# Editing a minibinder against endo-1,4-beta-xylanase

The target is an endo-1,4-beta-xylanase from Bacillota.

Target sequence: MKRDRLFQLVKDLLEQGVPIDGVGHQTHIDIYGPSVDSIITSMRKFAELGFDNLVTELDMSIYAWNDRSDYGQDLPQEILNLQAERYGELFKSFRQNKDILSGVVFWGIADDHTWLHGFPVARTNAPLLFDQRHQPKPAFWAVIEAAKTEL

Starting binder: GIRTFLDLGFDPDTNELVIRPFLVRVDDDGELTVPLTQPSTLIRFVLDSDDVLIFIYSGDDDDPIFRARIRGDDITYSADEEMDNLSNALDQ

A model of the two together, with the target as the first chain:
């Protein structure tokens, strides 16, 4: 429902002649969702109106939307590996859809600086491609492998 | 050229639509030069060609501290000294 309202609002602005060339999608997600297909489907709806798409604030929380726990500094390796799998799948799909998606901006570089340490609760999150010591995470390498894959 | 984008988001705590227009400069190579608000500490991927371009920006610097071009197994990059760890890892 809310996505339908957002789409209709943008469509109405276009029909009123507002000069919009594209839409940005913040894309604050987690390792459990939303699905890659759902993200791409939303972009394709805007592309049908003639828009370009950008991902503008990408980060991927290691906690589900309803999870309020805190791993602290002891982040389970299995969770970091799952995050890598999800980022790899996401970027493979982004590349397969480069006809409608021209760019992706991550909302930070490394896990020591993220707004997700304070939202929705104060806790340790690890949503980005570099860890708190500024080293590449498994997720970074998964994205690089997706970038190397054929088109 | 200059492109106008409508940045769309959703605040689940307030159940409000977040909409913010912004201008994007897109050069002939597809590079975005719109100053993101701040901080300008972020990673940007450009996907609209057969190459994947990566740019990493840190804080006060207008120039990226890391730049890479990826086409299949062909990776070329340049990096400032603060990216030595990534440079070493990419050589592997």

All structures and binding outcomes here are computed rather than measured.

## 1. Asp48 to Glu, Ile70 to Gln

Binder Asp48 rests against target Ser102, and binder Ile70 against the target's helical Ile144, Ala147 and Lys148. How do these edits affect recognition of the target?

Result: Predicted recognition suffers greatly, so the starting design remains the current lead. The mutant cannot be placed reliably on the target. Polar glutamine may suit that largely nonpolar patch poorly, though either edit could be responsible.

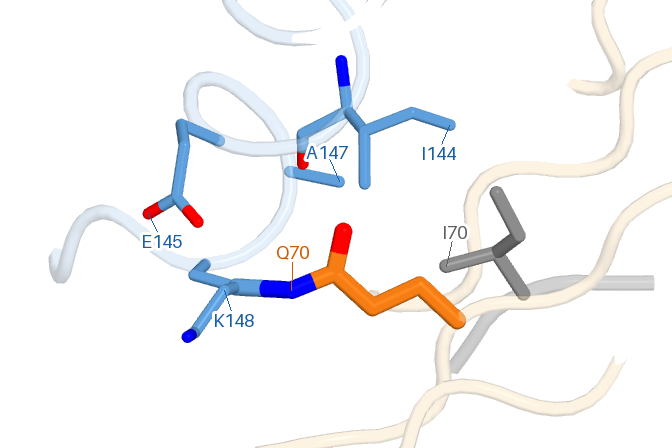
Binder Ile70 to Gln, with the old side chain gray, the new one orange, and target residues including Ile144, Ala147 and Lys148 blue. Dashes in these pictures mark polar contacts in a single prediction; the discussion ignores those that don't recur across predictions.

## 2. Arg3 to Gln, Ile43 to Val

Binder Arg3 touches target Asp21, while binder Ile43 nestles among target Phe106, Ile109, Leu129 and Phe130. Is this mutant predicted to be the better binder?

Result: No, it is predicted comparable and is not kept. Binder Gln3 still meets target Asp21. Binder Val43 retains the backbone hydrogen bond to target Phe106 but no longer reaches Leu129 or Phe130, an apparently tolerable loss.

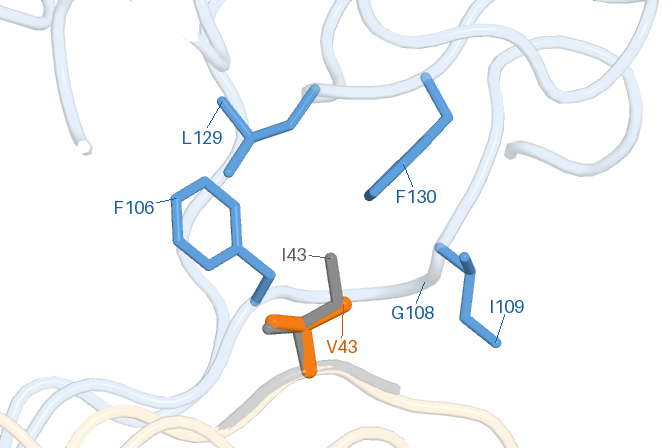
Binder Ile43 to Val beside target Phe106, Ile109, Leu129 and Phe130.

## 3. Phe45 to Leu, Ile70 to Met

Binder Phe45 sits among target Phe91, Phe106, Leu129 and Val143, and binder Ile70 leans on the target helix around Ala147. Is binding preserved, improved or reduced?

Result: Predicted binding is sharply reduced, and the current lead stays. No dependable bound arrangement emerges. Leucine may underfill the ring's space, or flexible methionine may fit the helix poorly.

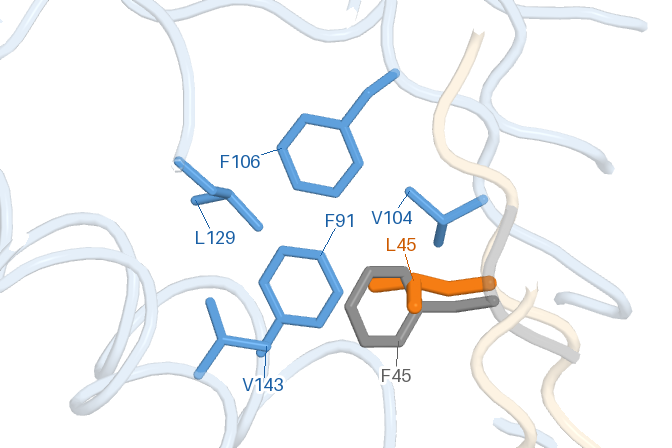
Binder Phe45 to Leu beside target Phe91, Phe106, Leu129 and Val143.

## 4. Ile43 to Trp, Phe45 to Val

These neighbors on binder strand 4 both touch target Phe106 and Leu129. What happens to recognition when one grows and the other shrinks?

Result: Recognition is predicted to suffer, and both edits are dropped. Binder Trp43 gains a hydrogen bond to the backbone of target Gly108 but loses Phe130. Binder Val45 keeps target Phe91 but loses Phe106, Leu129 and Val143. Added bulk at one position seemingly cannot replace the lost packing.

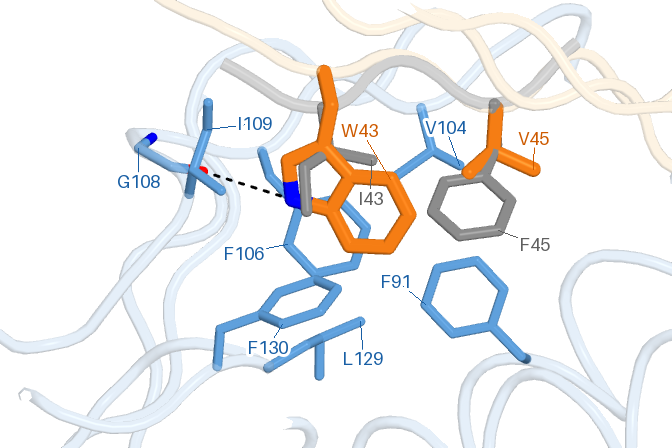
Binder Ile43 to Trp and Phe45 to Val beside target Phe91, Phe106, Gly108 and Leu129.

## 5. Leu8 to Trp, Ile19 to Glu

Binder Leu8 contacts target Leu6, Val10, Val23 and Phe46, and binder Ile19 contacts target Leu6 and Leu9. Should we expect a better binder?

Result: No, it is predicted comparable, and the current lead stands. Binder Trp8 keeps its backbone pairing and touches target Arg3, Leu6 and His25, hydrogen bonding to the histidine. Binder Glu19 loses target Leu9, while binder Arg3 gains a salt bridge to target Asp52. New polar contacts may offset lost nonpolar ones.

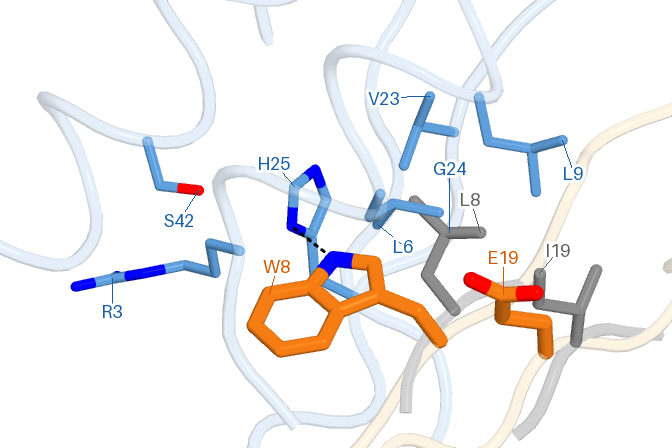
Binder Leu8 to Trp and Ile19 to Glu beside target Arg3, Leu6, Leu9 and His25.

## 6. Thr41 to Ile, Tyr57 to Phe

Binder Thr41 lies against target Ile109, which binder Tyr57 only grazes. With both hydroxyl groups gone, is binding preserved, improved or reduced?

Result: Predicted binding is reduced, so the pair is set aside. Both new side chains meet the target much as the old ones did, leaving the decline unexplained.

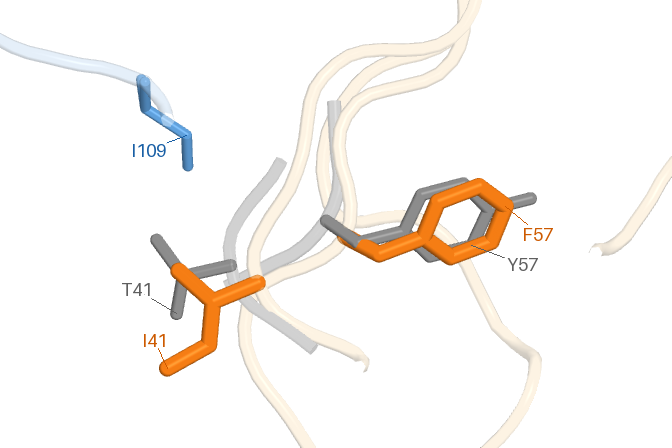
Binder Thr41 to Ile and Tyr57 to Phe beside target Ile109.

## 7. Asp7 to Tyr, Ile70 to Val

Binder Asp7 hydrogen bonds to target Thr56 near the similarly charged Glu57. Binder Ile70 covers target Ile144, Ala147 and Lys148. How does recognition respond?

Result: Modelled recognition suffers, and neither edit is kept. Binder Tyr7 hydrogen bonds to target Gln26 and Glu57, but binder Val70 loses target Ile144. The salt bridge from binder Asp73 to target Lys148 also goes, as do contacts with target Phe140 and Trp141. Loosening along this helix may outweigh the relief of charge repulsion.

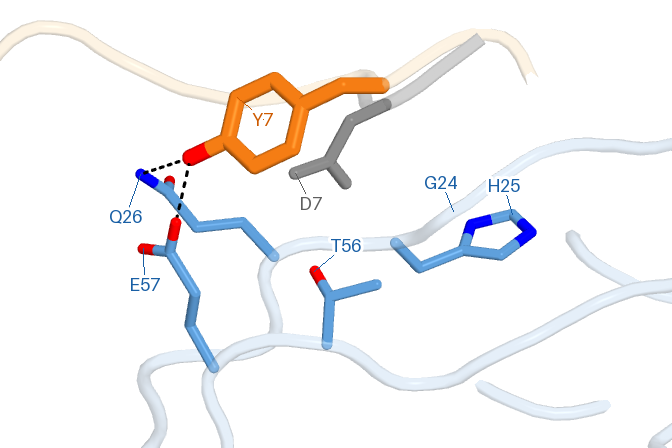
Binder Asp7 to Tyr beside target Gln26, Thr56 and Glu57.

## 8. Thr4 to Asp, Phe22 to Tyr

Binder Thr4 pairs through its backbone with target Asp21 and Gly22, and binder Phe22 lies over target Leu54 and Thr56. Does this mutant come out ahead?

Result: No, predicted binding is comparable, and the current lead is unchanged. Binder Tyr22 keeps the ring's contacts. Binder Asp4 loses target Gly22 but stays bonded to Asp21 despite their like charges, suggesting some tolerance at this end of the strand.

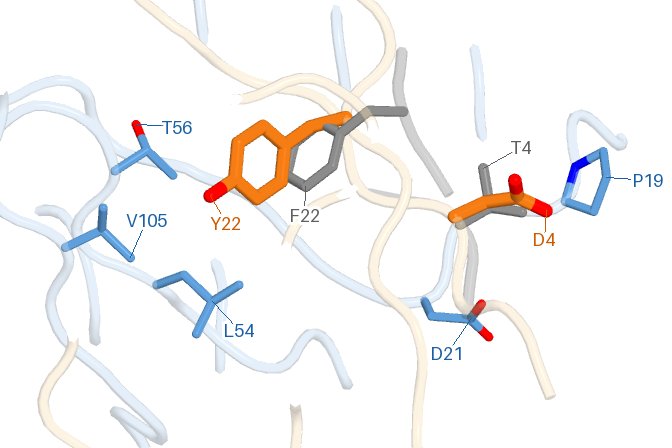
Binder Thr4 to Asp and Phe22 to Tyr beside target Asp21, Leu54 and Thr56.

## 9. Arg44 to Lys, Asn85 to Phe

Binder Arg44 touches target Val105, and Asn85 in the binder's helix touches target Gln135. Is binding preserved, improved or reduced?

Result: Predicted binding is preserved, with neither edit adopted. Binder Lys44 holds the same contact, while binder Phe85 switches to target Phe130 and Pro136. The added nonpolar contact brings no evident benefit.

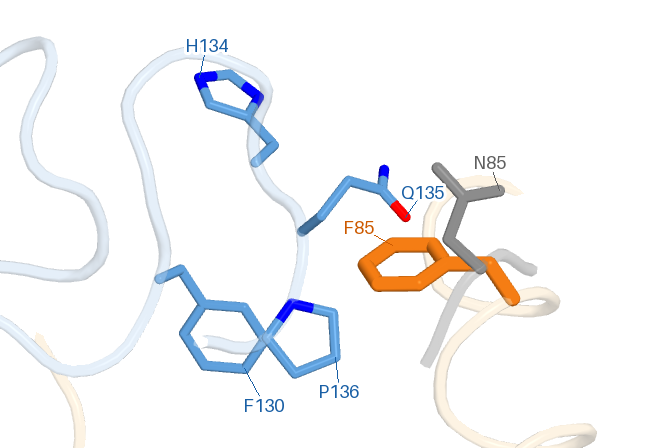
Binder Asn85 to Phe beside target Phe130, Gln135 and Pro136.

## 10. Leu42 to Val, Ile56 to Glu

Binder Leu42 meets target Val105, and binder Ile56 presses against target Ile109 and Phe130. What do these edits do to recognition?

Result: Predicted recognition suffers severely, and the current lead stays. The mutant's placement is too uncertain to read contacts from. Burying glutamate's charge against nonpolar residues is a plausible cause, although that edit is not tested alone.

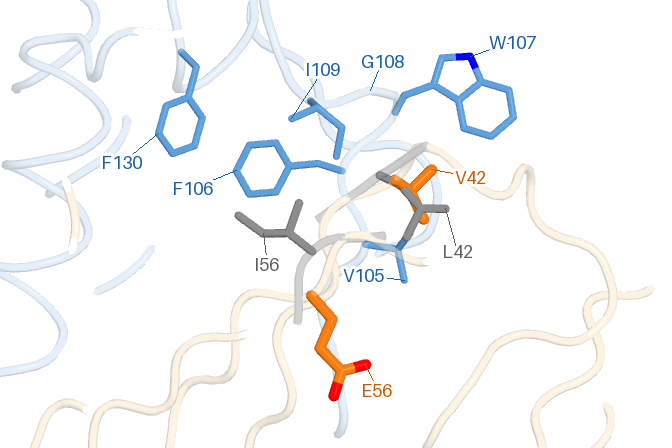
Binder Leu42 to Val and Ile56 to Glu beside target Val105, Ile109 and Phe130.

## 11. Ser40 to Ala, Thr41 to Ile

Binder Ser40 has no lasting contact with the target, while binder Thr41 touches target Ile109. Is this mutant predicted to be the better binder?

Result: Yes, it is predicted better and becomes the current lead. Binder Ala40 only brushes the target, but strand 4 slides along by two residues. Binder Ile41 takes over Ile43's role, pairing with the backbone of target Phe106 and nestling among Phe106, Ile109, Leu129 and Phe130. Binder Ile43 moves to target Phe91, and binder Pro39 gains a backbone bond to target Gly108.

Ile41 produces no such shift in mutant 6, so its value appears to depend on the accompanying edit.

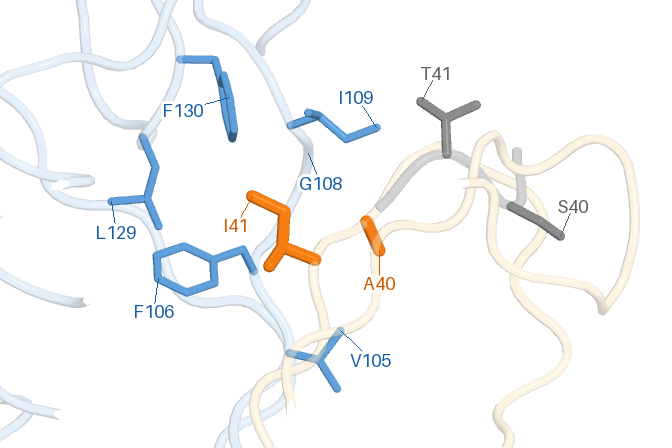
Binder Ser40 to Ala and Thr41 to Ile beside target Phe106, Ile109, Leu129 and Phe130, with the old binder laid onto the new pose.

## 12. Leu6 to Asp, Ala40 to Val

Binder Leu6 touches target Val10 and Ile20 and pairs with the backbone of Gly22 and Gly24. Binder Ala40 skims the target around Phe106. Is binding preserved, improved or reduced?

Result: Predicted binding is greatly reduced, and the mutant is discarded. Binder Asp6 keeps its backbone bonds but loses the nonpolar contacts, and neighboring strand pairing frays. Binder Val40 makes no stable contact, and binder Ile43 pairs with target Phe106 again. Both a charge in a nonpolar site and the reversed strand shift may contribute.

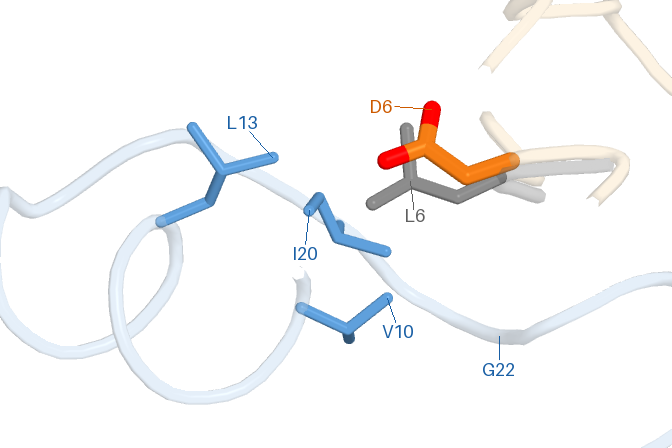
Binder Leu6 to Asp beside target Val10, Leu13, Ile20 and Gly22.

## 13. Leu32 to Tyr, Ile41 to Trp

Binder Leu32 lightly brushes target Leu54, Ser102 and Gly103. Binder Ile41 fills the site formed by target Phe106, Ile109, Leu129 and Phe130. How do larger side chains affect recognition?

Result: Recognition is predicted to suffer, so the current lead holds. Binder Tyr32 settles against target Leu54 and Ser102, but binder Trp41 retains only target Ile109. Strand 4 returns to its earlier pairing, perhaps because tryptophan is too large for the site.

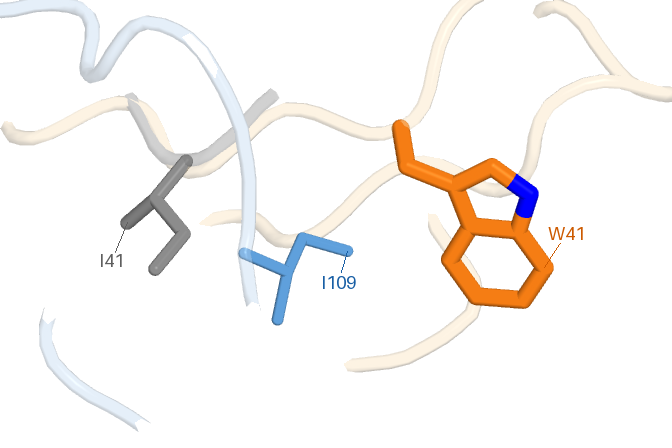
Binder Ile41 to Trp beside target Ile109, with the old binder laid onto the new pose.

## 14. Asp7 to Glu, Ser58 to Pro

Binder Asp7 touches target Gly24 and hydrogen bonds to Thr56, while Ser58, in a binder loop, makes no consistent contact. Should we expect this mutant to bind better?

Result: Yes, it is predicted better and becomes the current lead. Binder Glu7 reaches target Gln26 and keeps the Thr56 bond, though it remains near negatively charged Glu57. Binder Pro58 just grazes target Ile109, and binder Gln38 gains a hydrogen bond to target Trp107. Longer reach or a stiffer loop could help, but their effects cannot be separated.

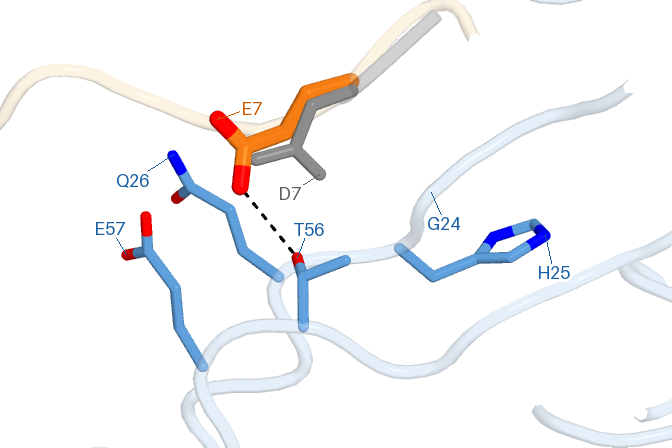
Binder Asp7 to Glu beside target Gly24, Gln26, Thr56 and Glu57.

## 15. Leu47 to Glu, Asp62 to Gly

In the binder's loops, Leu47 rests on target Lys98 and Asp62 has no regular target partner. Is binding preserved, improved or reduced?

Result: Predicted binding is preserved, and the edits are not carried forward. Binder Glu47 makes only glancing contact with target Lys98, while binder Asn85 regains target Gln135. Placing opposite charges near each other does not guarantee a salt bridge.

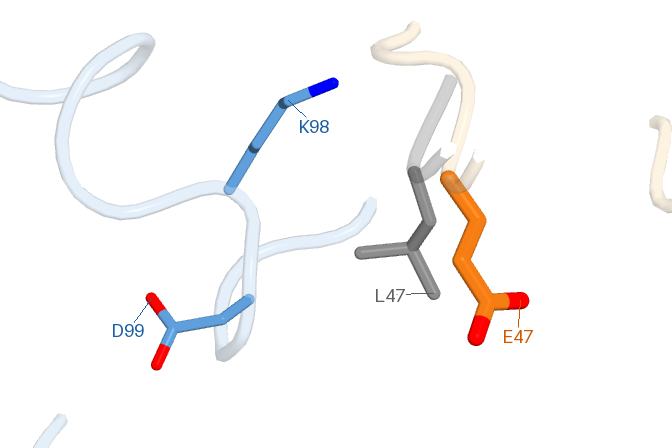
Binder Leu47 to Glu beside target Lys98 and Asp99.

## What does this target want from a binder?

The best design is mutant 14, predicted to bind far better than the start. It carries Asp7 to Glu, Ser40 to Ala, Thr41 to Ile and Ser58 to Pro.

Final binder: GIRTFLELGFDPDTNELVIRPFLVRVDDDGELTVPLTQPAILIRFVLDSDDVLIFIYPGDDDDPIFRARIRGDDITYSADEEMDNLSNALDQ

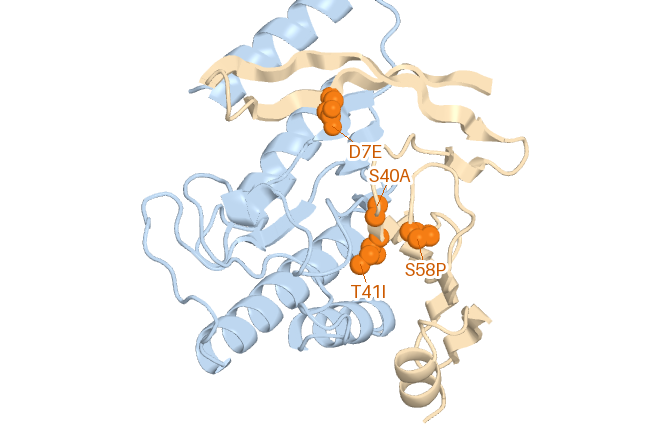
The whole final complex, with the target pale blue, the binder pale orange and side chains that differ from the start as orange spheres.

The predictions favor a binder that pairs its strands with the target's backbone and supports them with nonpolar side chains. Binder strand 1 follows target Asp21 to Gln26, with Phe5, Leu6 and Leu8 covering nonpolar surface and Glu7 supplying a hydrogen bond. Binder strand 4 and the loop before it follow target Ser102 to Gly108. Here the favored combination is small Ala40, branched Ile41 and Ile43, and aromatic Phe45.

Beyond those strands, the favored design keeps nonpolar binder Ile56 against target Ile109 and Phe130. Binder Ile70, Leu86, Ala89 and Leu90 cover the target helix from Phe140 to Lys148, where binder Asp73 adds a salt bridge.

Since the edits come in pairs, the cautions are inferences. The predictions disfavor mutants with a negative charge at binder position 6 or 56, extra bulk at 40 or 41, a smaller side chain at 45, or a replacement for Ile70. They tolerate the edits tried at 3, 4, 8, 19, 22, 44, 47, 62 and 85, without a clear gain.